User: The target is an MBL fold metallo-hydrolase from Chloroflexota: MIRKIHWLGNSSFLIDTTPVIYINPWRLANPPLPADLILIGHHKHEHFSPPDIAKLSRPGTRIIATEQVAKELPSAEVLRPFQTISMGRASIKGVPATSDDGGLGFVISVNFYDIYYAGDTSSIPMMEALHPDIMILPVDGAGTMTAHAAADAVKRLRPRWAIPCKWNSASRINATLFQQEASASSEVVLMQPAT

The starting design is a 90-residue minibinder: NLGGEELLAALRRMTADERTQFFKGFKAAIAADPDTGATPKEQSEFYTALKRLLRAVNEGSDTAEADLRNAIRVSPRMFRKVVAFQRANQ

This is the structural model for those sequences.
């Protein structure tokens, strides 16, 4: 499963399954695959990019988004916290994100794996059924979790794999601190952005 | 034992899409069943174990027999339900 997850930089991910799932696509130069599902967790431009959504879209592509995004993109289907939608082998559950502007995280269930994509949040919710196999967590500390807070979430949930995002060459220390603190609780995967 | 070998063989004959529909159908059957005898927590723990088995089968993993034994250990009563569900739908 982990080999099907590709970090596209910042908050953007590809899950190369059937269905093909993109999360928060932004600044995609030449995406290798069209999307079956596009998940938009926030209305900020680095999560919501209409040009990138258009590059990925084909007949039958479904766009699943927050209420705020759907106001600007009428073709999007609204997903609210704790609601679930399904497409083929995938189910997408909305998860609260504690950002000021009503952002959304996701639990993506595909091929019998549960992937928790936290999105732009300062904390993770206390949810009875949150038992992810894979966690994708921001570590930039700029309105989202610090590396320390993200590692504490990994210690609580103990996923098999943990993937830090929202770091770059200038902020590599955040990924390194996350790895140091979380490695006793999970296999930390430091991805390079896919081209 | 408990029909475990038969269940594993049946799961291996399915496609990945059929295994997904099998899991969805089983959860729906349990949601409609007033007489499971299993608490919501026990059901949730069994679903976690069953998903582990199903992904091992999807991947052709050599852990599938161990994951089968773990599903039985987590809830023998829920395991009897999944074997019965498989037999009724095969």
């Amino acid at each position: 499963m982990i080999r099907k997850i590709h970090w596209l930089g910042n908050s953007s991910f590809l899950i190369d399954t059937t269905p093909v799932i993109y999360i928060n696509p932004w600044r995609l130069a030449n995406p290798p695959l069209p999307a079956d599902l596009i998940l938009i967790g926030h209305h900020k431009h680095e999560h919501f990019s209409p040009p990138d959504i258009a590059k990925l879209s084909r007949p039958g592509t479904r766009i699943i988004a927050t209420e705020q995004v759907a106001k600007e993109l009428p073709s999007a289907e609204v997903l609210r916290p704790f609601q679930t939608i399904s497409m083929g082998r995938a189910s997408i559950k909305g998860v609260p994100a504690t950002s000021d502007d009503g952002g959304l995280g996701f639990v993506i269930s595909v091929n019998f794996y549960d992937i928790y994509y936290a999105g732009d949040t300062s904390s993770i919710p206390m949810m009875e059924a949150l038992h992810p196999d894979i966690m994708i967590l921001p570590v930039d500390g700029a309105g989202t979790m610090t590396a320390h807070a993200a590692a504490d979430a990994v210690k609580r949930l103990r996923p098999r794999w943990a993937i830090p995002c929202k770091w770059n060459s200038a902020s590599r220390i955040n990924a390194t601190l996350f790895q140091q603190e979380a490695s006793a609780s999970s296999e930390v995967v430091l991805m390079q952005p896919a081209t | 034992n408990l029909g475990g070998e038969e269940l594993l063989a049946a799961l291996r004959r399915m496609t990945a899409d059929e295994r997904t529909q099998f899991f969805k159908g089983f959860k729906a059957a349990i949601a409609a069943d007033p007489d499971t005898g299993a608490t919501p927590k026990e059901q949730s723990e069994f679903y976690t174990a069953l998903k582990r088995l199903l992904r091992a089968v999807n991947e052709g993993s050599d852990t599938a027999e161990a994951d089968l034994r773990n599903a039985i250990r987590v809830s023998p009563r829920m395991f009897r339900k999944v074997v019965a569900f498989q037999r009724a739908n095969q």

Where do they meet?

Model: Binder helices 2 and 3 surround Phe112, on a target loop. Helix 2 also reaches target Gly88 and Arg89, while helix 3 reaches target Tyr113, Asp114 and Asp133. None of these binders has been made or assayed, so all structures and outcomes are predictions.

User: The first round is p.Leu54Phe/p.Glu59Phe in the binder. What happens?

Model: Leu54 rests against target Phe112, and Glu59 hydrogen-bonds to target Tyr113. The variant is predicted to bind more weakly, so the start remains the working design. Phe54 still meets Phe112, but Phe59 only grazes Tyr113. The lost hydrogen bond may matter, despite a new one between binder Ser44 and target His131.

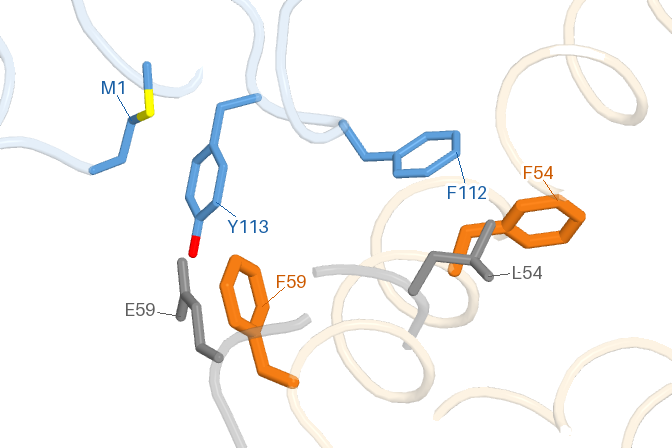
The p.Leu54Phe/p.Glu59Phe replacements, with old side chains gray, new ones orange, and target Met1, Phe112 and Tyr113 blue. In every panel, a dashed line is a polar contact in that particular model; the description keeps to bonds found in a majority of the models.

User: What about p.Leu54Ala/p.Asn58Gly?

Model: Both original residues lie against target Phe112. Weaker binding is predicted. Ala54 keeps that contact, while Gly58 has no lasting one. Smaller residues probably cover the ring less well, and glycine may also loosen the helix.

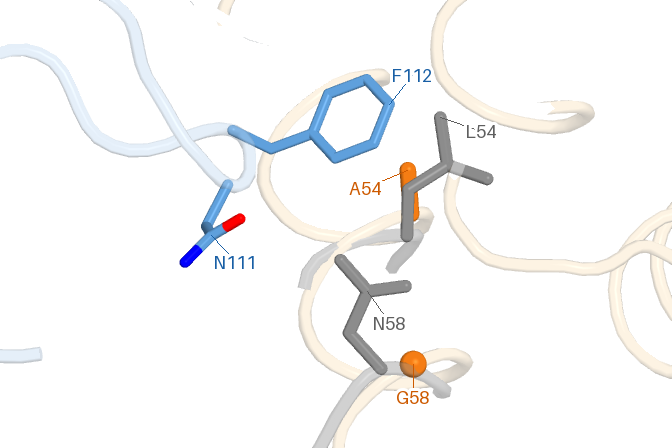
The p.Leu54Ala/p.Asn58Gly replacements beside target Asn111 and Phe112.

User: And p.Lys51Arg/p.Arg55Lys?

Model: Lys51 touches target Phe112 and forms a salt bridge with target Asp114. Arg55 lies against target Phe112 and Tyr113, hydrogen-bonds to the Phe112 backbone and pairs with target Asp133. The swap is predicted to bind much more weakly, and no reliable binding arrangement emerges. Both charges are preserved, which suggests that reach and hydrogen-bonding geometry matter too.

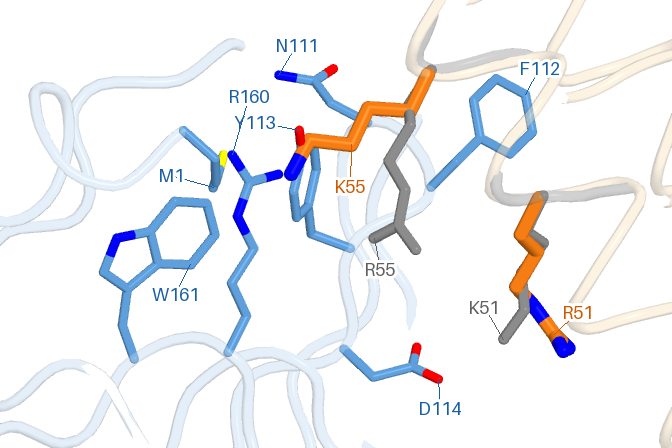
The p.Lys51Arg/p.Arg55Lys variant overlaid on the earlier pose, near target Phe112, Tyr113 and Asp114.

User: What does p.Asp17Pro do?

Model: Asp17, in helix 2, sits against target Arg89 in a salt bridge. With proline, the design is predicted to bind more weakly. Pro17 hardly reaches Arg89, and losing the charge pair is the likely cost.

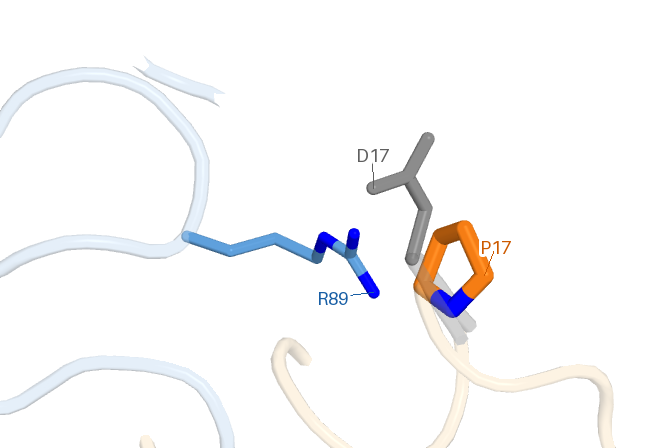
The p.Asp17Pro replacement beside target Arg89.

User: How does p.Gly3Asp/p.Lys24Arg fare?

Model: Gly3, in helix 1, has no stable target contact, and Lys24, in helix 2, hydrogen-bonds to the backbone of target Gly88. This variant is predicted to bind much more tightly and becomes the working design. Arg24 bonds to the backbone of target Gly88 and Ala90, and also to target Ser91, while Asp3 stays off the interface. Arginine's broad guanidinium group can donate hydrogen bonds in several directions, a plausible explanation, though neither replacement is assessed alone.

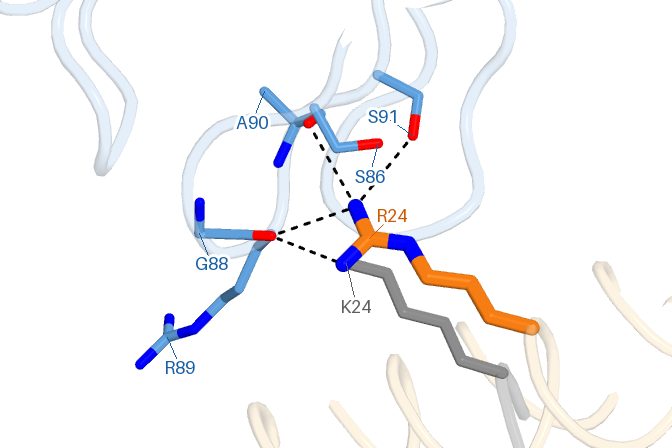
The p.Lys24Arg replacement near target Gly88, Ala90 and Ser91.

User: What comes of p.Leu54Tyr?

Model: Leu54, in helix 3, adjoins target Phe112. The tyrosine variant is predicted to bind more weakly than the working design. Tyr54 touches the same ring, so the contacts leave the decline unexplained.

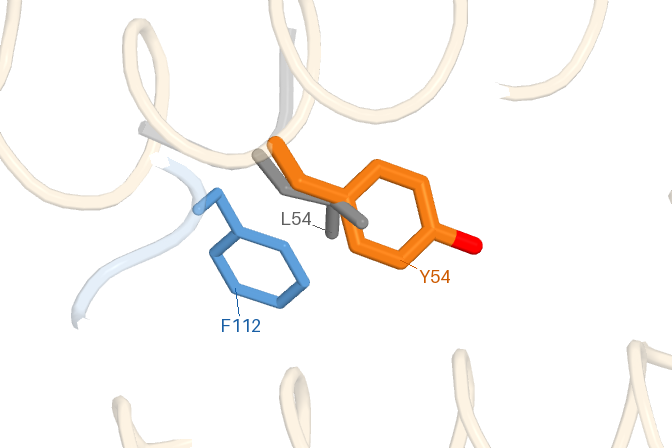
The p.Leu54Tyr replacement beside target Phe112.

User: And p.Lys51Ile/p.Arg55Leu?

Model: Lys51 and Arg55 flank target Phe112 and pair with target Asp114 and Asp133. Predicted binding is far weaker. Ile51 meets target Phe112 and Tyr113, and Leu55 meets target Asn111 and Phe112, but their salt bridges are gone and the binder shifts.

Binder Arg24 leaves the backbone of target Gly88 and Ala90 and gains target Ser109 and Asp114. Binder Lys27 picks up target Asp133, and binder Asp17 loses its bridge to target Arg89. The new pairings apparently cannot make up for the original network.

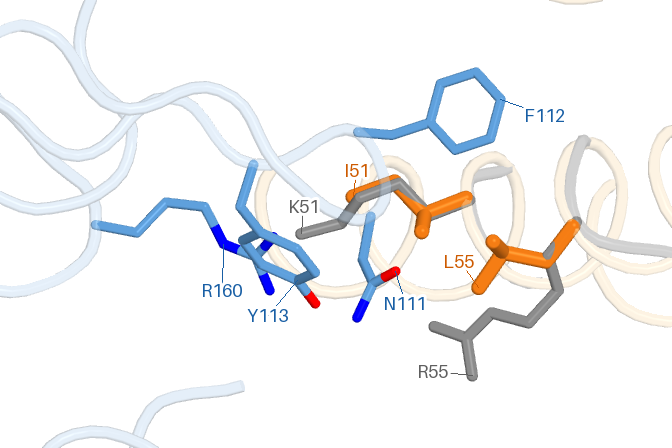
The p.Lys51Ile/p.Arg55Leu replacements near target Asn111, Phe112 and Tyr113, with the old binder overlaid on the new pose.

User: What happens with p.Thr20Met/p.Arg55Tyr?

Model: Thr20, in helix 2, leans on target Arg89, while Arg55 engages target Phe112, Tyr113 and Asp133. The pair is predicted to bind much more weakly, with a placement too uncertain for reading contacts. Tyrosine cannot supply arginine's salt bridge, a likely cost, although methionine may contribute.

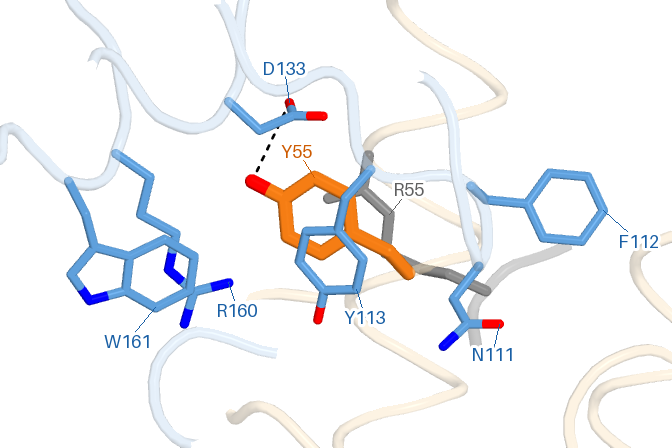
The p.Arg55Tyr replacement with target Phe112, Tyr113 and Asp133.

User: How about p.Glu59Trp?

Model: Glu59 both hydrogen-bonds to target Tyr113 and rests against it. The prediction is weaker binding. Despite its size, Trp59 only brushes Tyr113, suggesting that a well-placed hydrogen-bond acceptor serves better here than an aromatic surface.

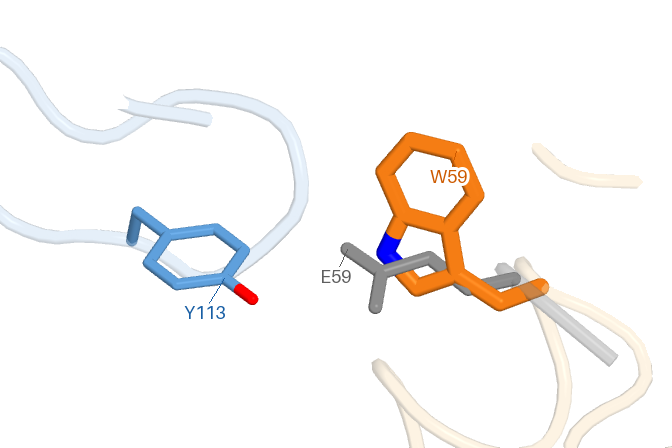
The p.Glu59Trp replacement beside target Tyr113.

User: What about p.Asn1Ser/p.Asn70Arg?

Model: Neither Asn1, at the binder's tip, nor Asn70, in helix 4, has a persistent target contact. Predicted binding is essentially unchanged, and the working design stays as it is. The new residues also remain off the interface, which probably explains the indifference.

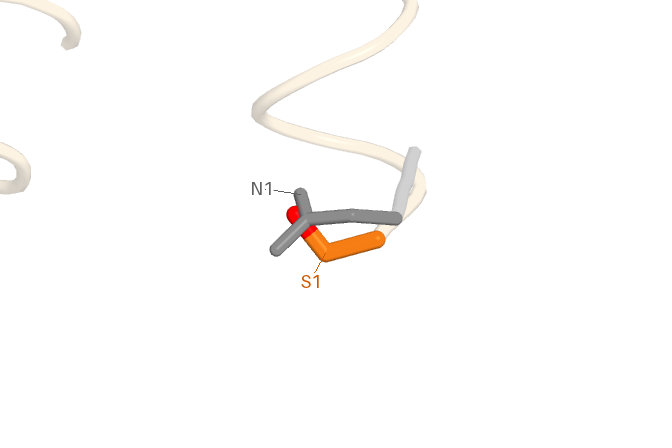
The p.Asn1Ser replacement, with no target residue near enough to draw.

User: And p.Ala16Gly/p.Glu59Lys?

Model: Ala16, in helix 2, skims target Arg89, and Glu59 bonds to target Tyr113. This design is predicted to bind more weakly. Gly16 still skims Arg89, while Lys59 scarcely meets Tyr113. Like phenylalanine and tryptophan, lysine loses the hydrogen bond, which may be the cause, though glycine could also destabilize helix 2.

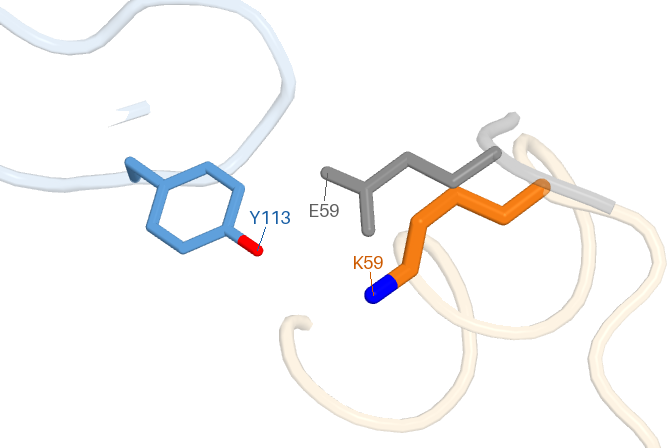
The p.Glu59Lys replacement beside target Tyr113.

User: What does a round with p.Ser44Leu/p.Arg55Val give?

Model: Ser44, in helix 3, lightly touches target Glu128 and His131, and Arg55 bonds to target Asp133 and the Phe112 backbone. Much weaker binding is predicted. Leu44 just grazes His131. Val55 still lies against target Phe112 and Tyr113 but makes neither polar bond, again suggesting that nonpolar contact is not enough at position 55.

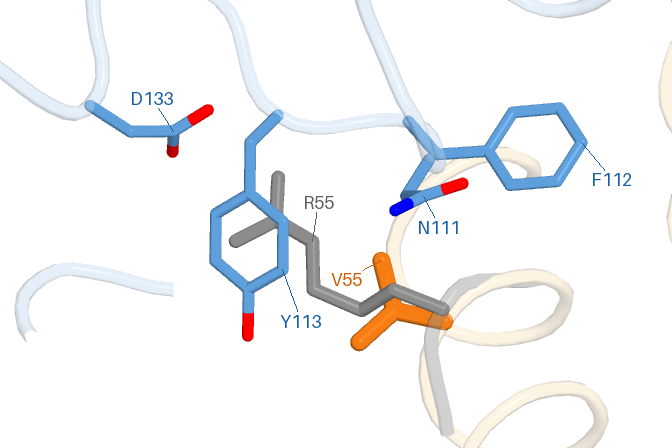
The p.Arg55Val replacement with target Phe112, Tyr113 and Asp133.

User: How does p.Arg24Phe/p.Asn58Gln compare?

Model: Arg24 hydrogen-bonds to target Gly88, Ala90 and Ser91, and Asn58 touches target Phe112. The variant is predicted to bind more weakly. Gln58 retains its contact, but Phe24, whose ring has no hydrogen-bond donor, merely brushes Gly88. Binder Arg55 also comes close to the similarly charged target Arg160. Both the lost bonds and that repulsion may contribute.

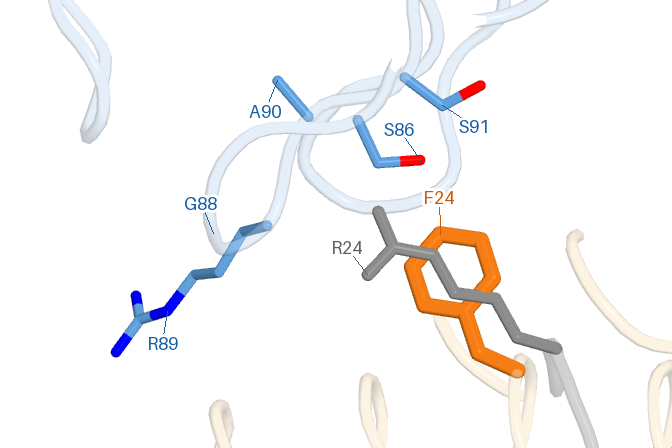
The p.Arg24Phe replacement near target Gly88, Ala90 and Ser91.

User: What about p.Arg19Tyr?

Model: Arg19, in helix 2, lies along target Phe112. With tyrosine, the design is predicted to bind far more weakly. Tyr19 still meets Phe112, but binder Asn58 no longer does. A rigid ring may disturb the fit around Phe112, though the contacts only partly explain so large a drop.

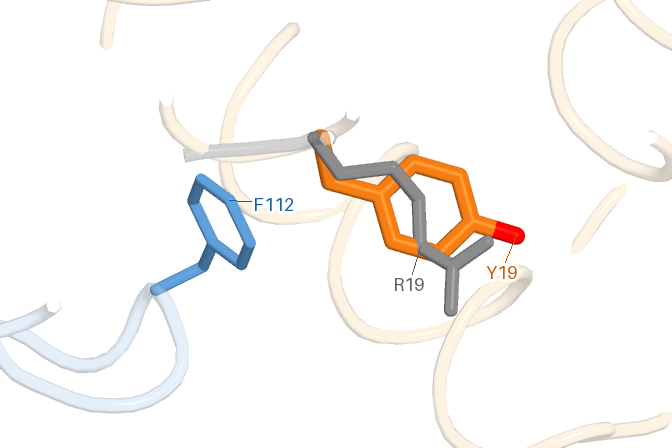
The p.Arg19Tyr replacement beside target Phe112.

User: And p.Thr20Val?

Model: Thr20 rests on target Arg89. The valine variant is predicted to bind more tightly and becomes the working design. Val20 keeps Arg89 and also reaches target Phe112. Exchanging a hydroxyl for a methyl preserves the branched shape and probably gives the ring a more suitable, nonpolar neighbor.

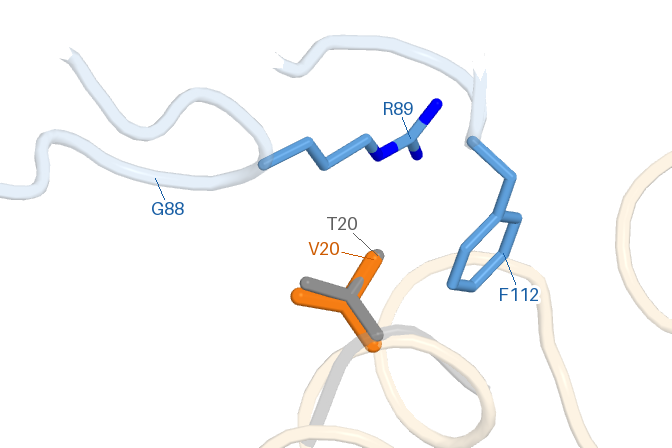
The p.Thr20Val replacement with target Gly88, Arg89 and Phe112.

User: What happens with p.Ser44Asp/p.Thr48Val?

Model: In the current working design, Ser44 hydrogen-bonds to target His131, which Thr48, a helical turn away, only grazes. Tighter binding is predicted, and both replacements are carried forward. Asp44 now sits against target Ala129, and Val48 against His131. Closer packing on this loop may outweigh the lost hydrogen bond, but the two contributions cannot be separated.

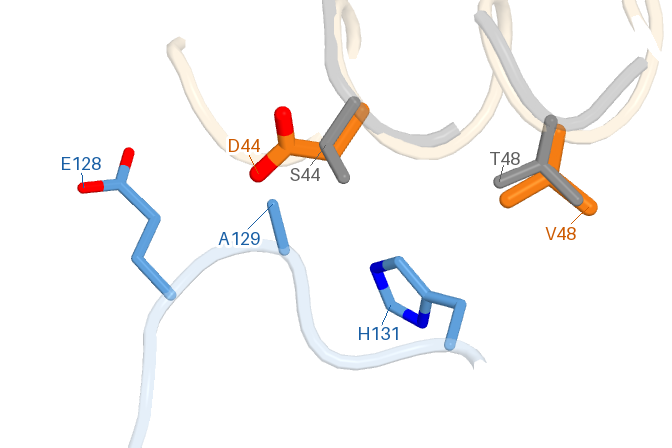
The p.Ser44Asp/p.Thr48Val replacements near target Glu128, Ala129 and His131.

User: And p.Asp44Phe/p.Lys51Phe?

Model: Asp44 touches target Ala129, while Lys51 meets target Phe112 and pairs with target Asp114. This variant is predicted to bind much more weakly and is set aside. It has no dependable placement on the target. Removing lysine's charge is a plausible cause, as is crowding by the new rings.

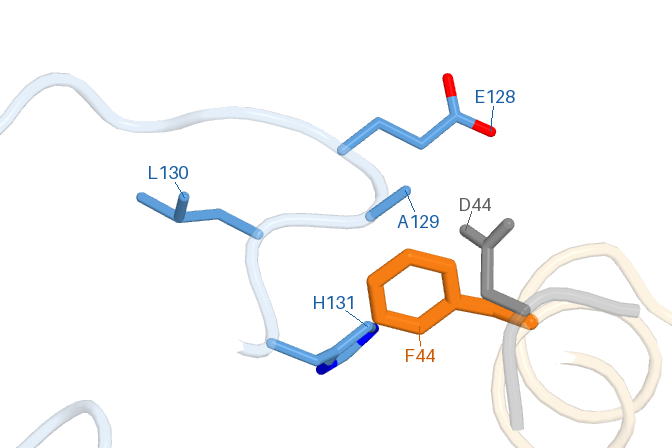
The p.Asp44Phe replacement overlaid on the earlier pose, near target Glu128, Ala129 and His131.

User: Which design comes out best overall?

Model: The one carrying p.Gly3Asp/p.Thr20Val/p.Lys24Arg/p.Ser44Asp/p.Thr48Val is predicted to bind much more tightly than the start, with a confidently modelled interface. Its sequence is: NLDGEELLAALRRMTADERVQFFRGFKAAIAADPDTGATPKEQDEFYVALKRLLRAVNEGSDTAEADLRNAIRVSPRMFRKVVAFQRANQ

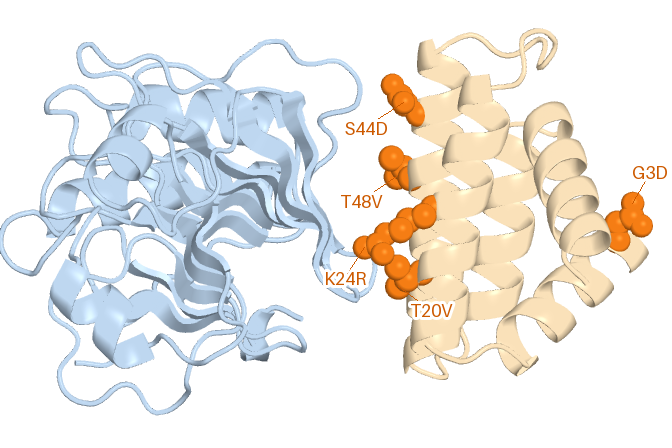
The whole final complex, with the target pale blue, the binder pale orange and side chains that differ from the start as orange spheres.

User: What does this target want from a binder?

Model: The predictions favor a close fit around target Phe112, supplied by binder Arg19, Val20, Phe23, Lys51, Leu54, Arg55 and Asn58. Small, nonpolar valine suits position 20, and binder Asp44 and Val48 together suit the target loop bearing Ala129 and His131.

Around that center, they favor specific polar partners: Lys51 for target Asp114, Arg55 for target Asp133 and the Phe112 backbone, Asp17 for target Arg89, Glu59 for target Tyr113, and Arg24 for target Gly88, Ala90 and Ser91.

They argue most consistently against disturbing binder Lys51 or Arg55, since every such variant has much weaker predicted binding, though each carries two replacements. They also disfavor tyrosine at binder position 19 or 54, proline at 17, trimming 54 and 58 together, and giving up the hydrogen bonds at 24 or 59 for aromatic bulk.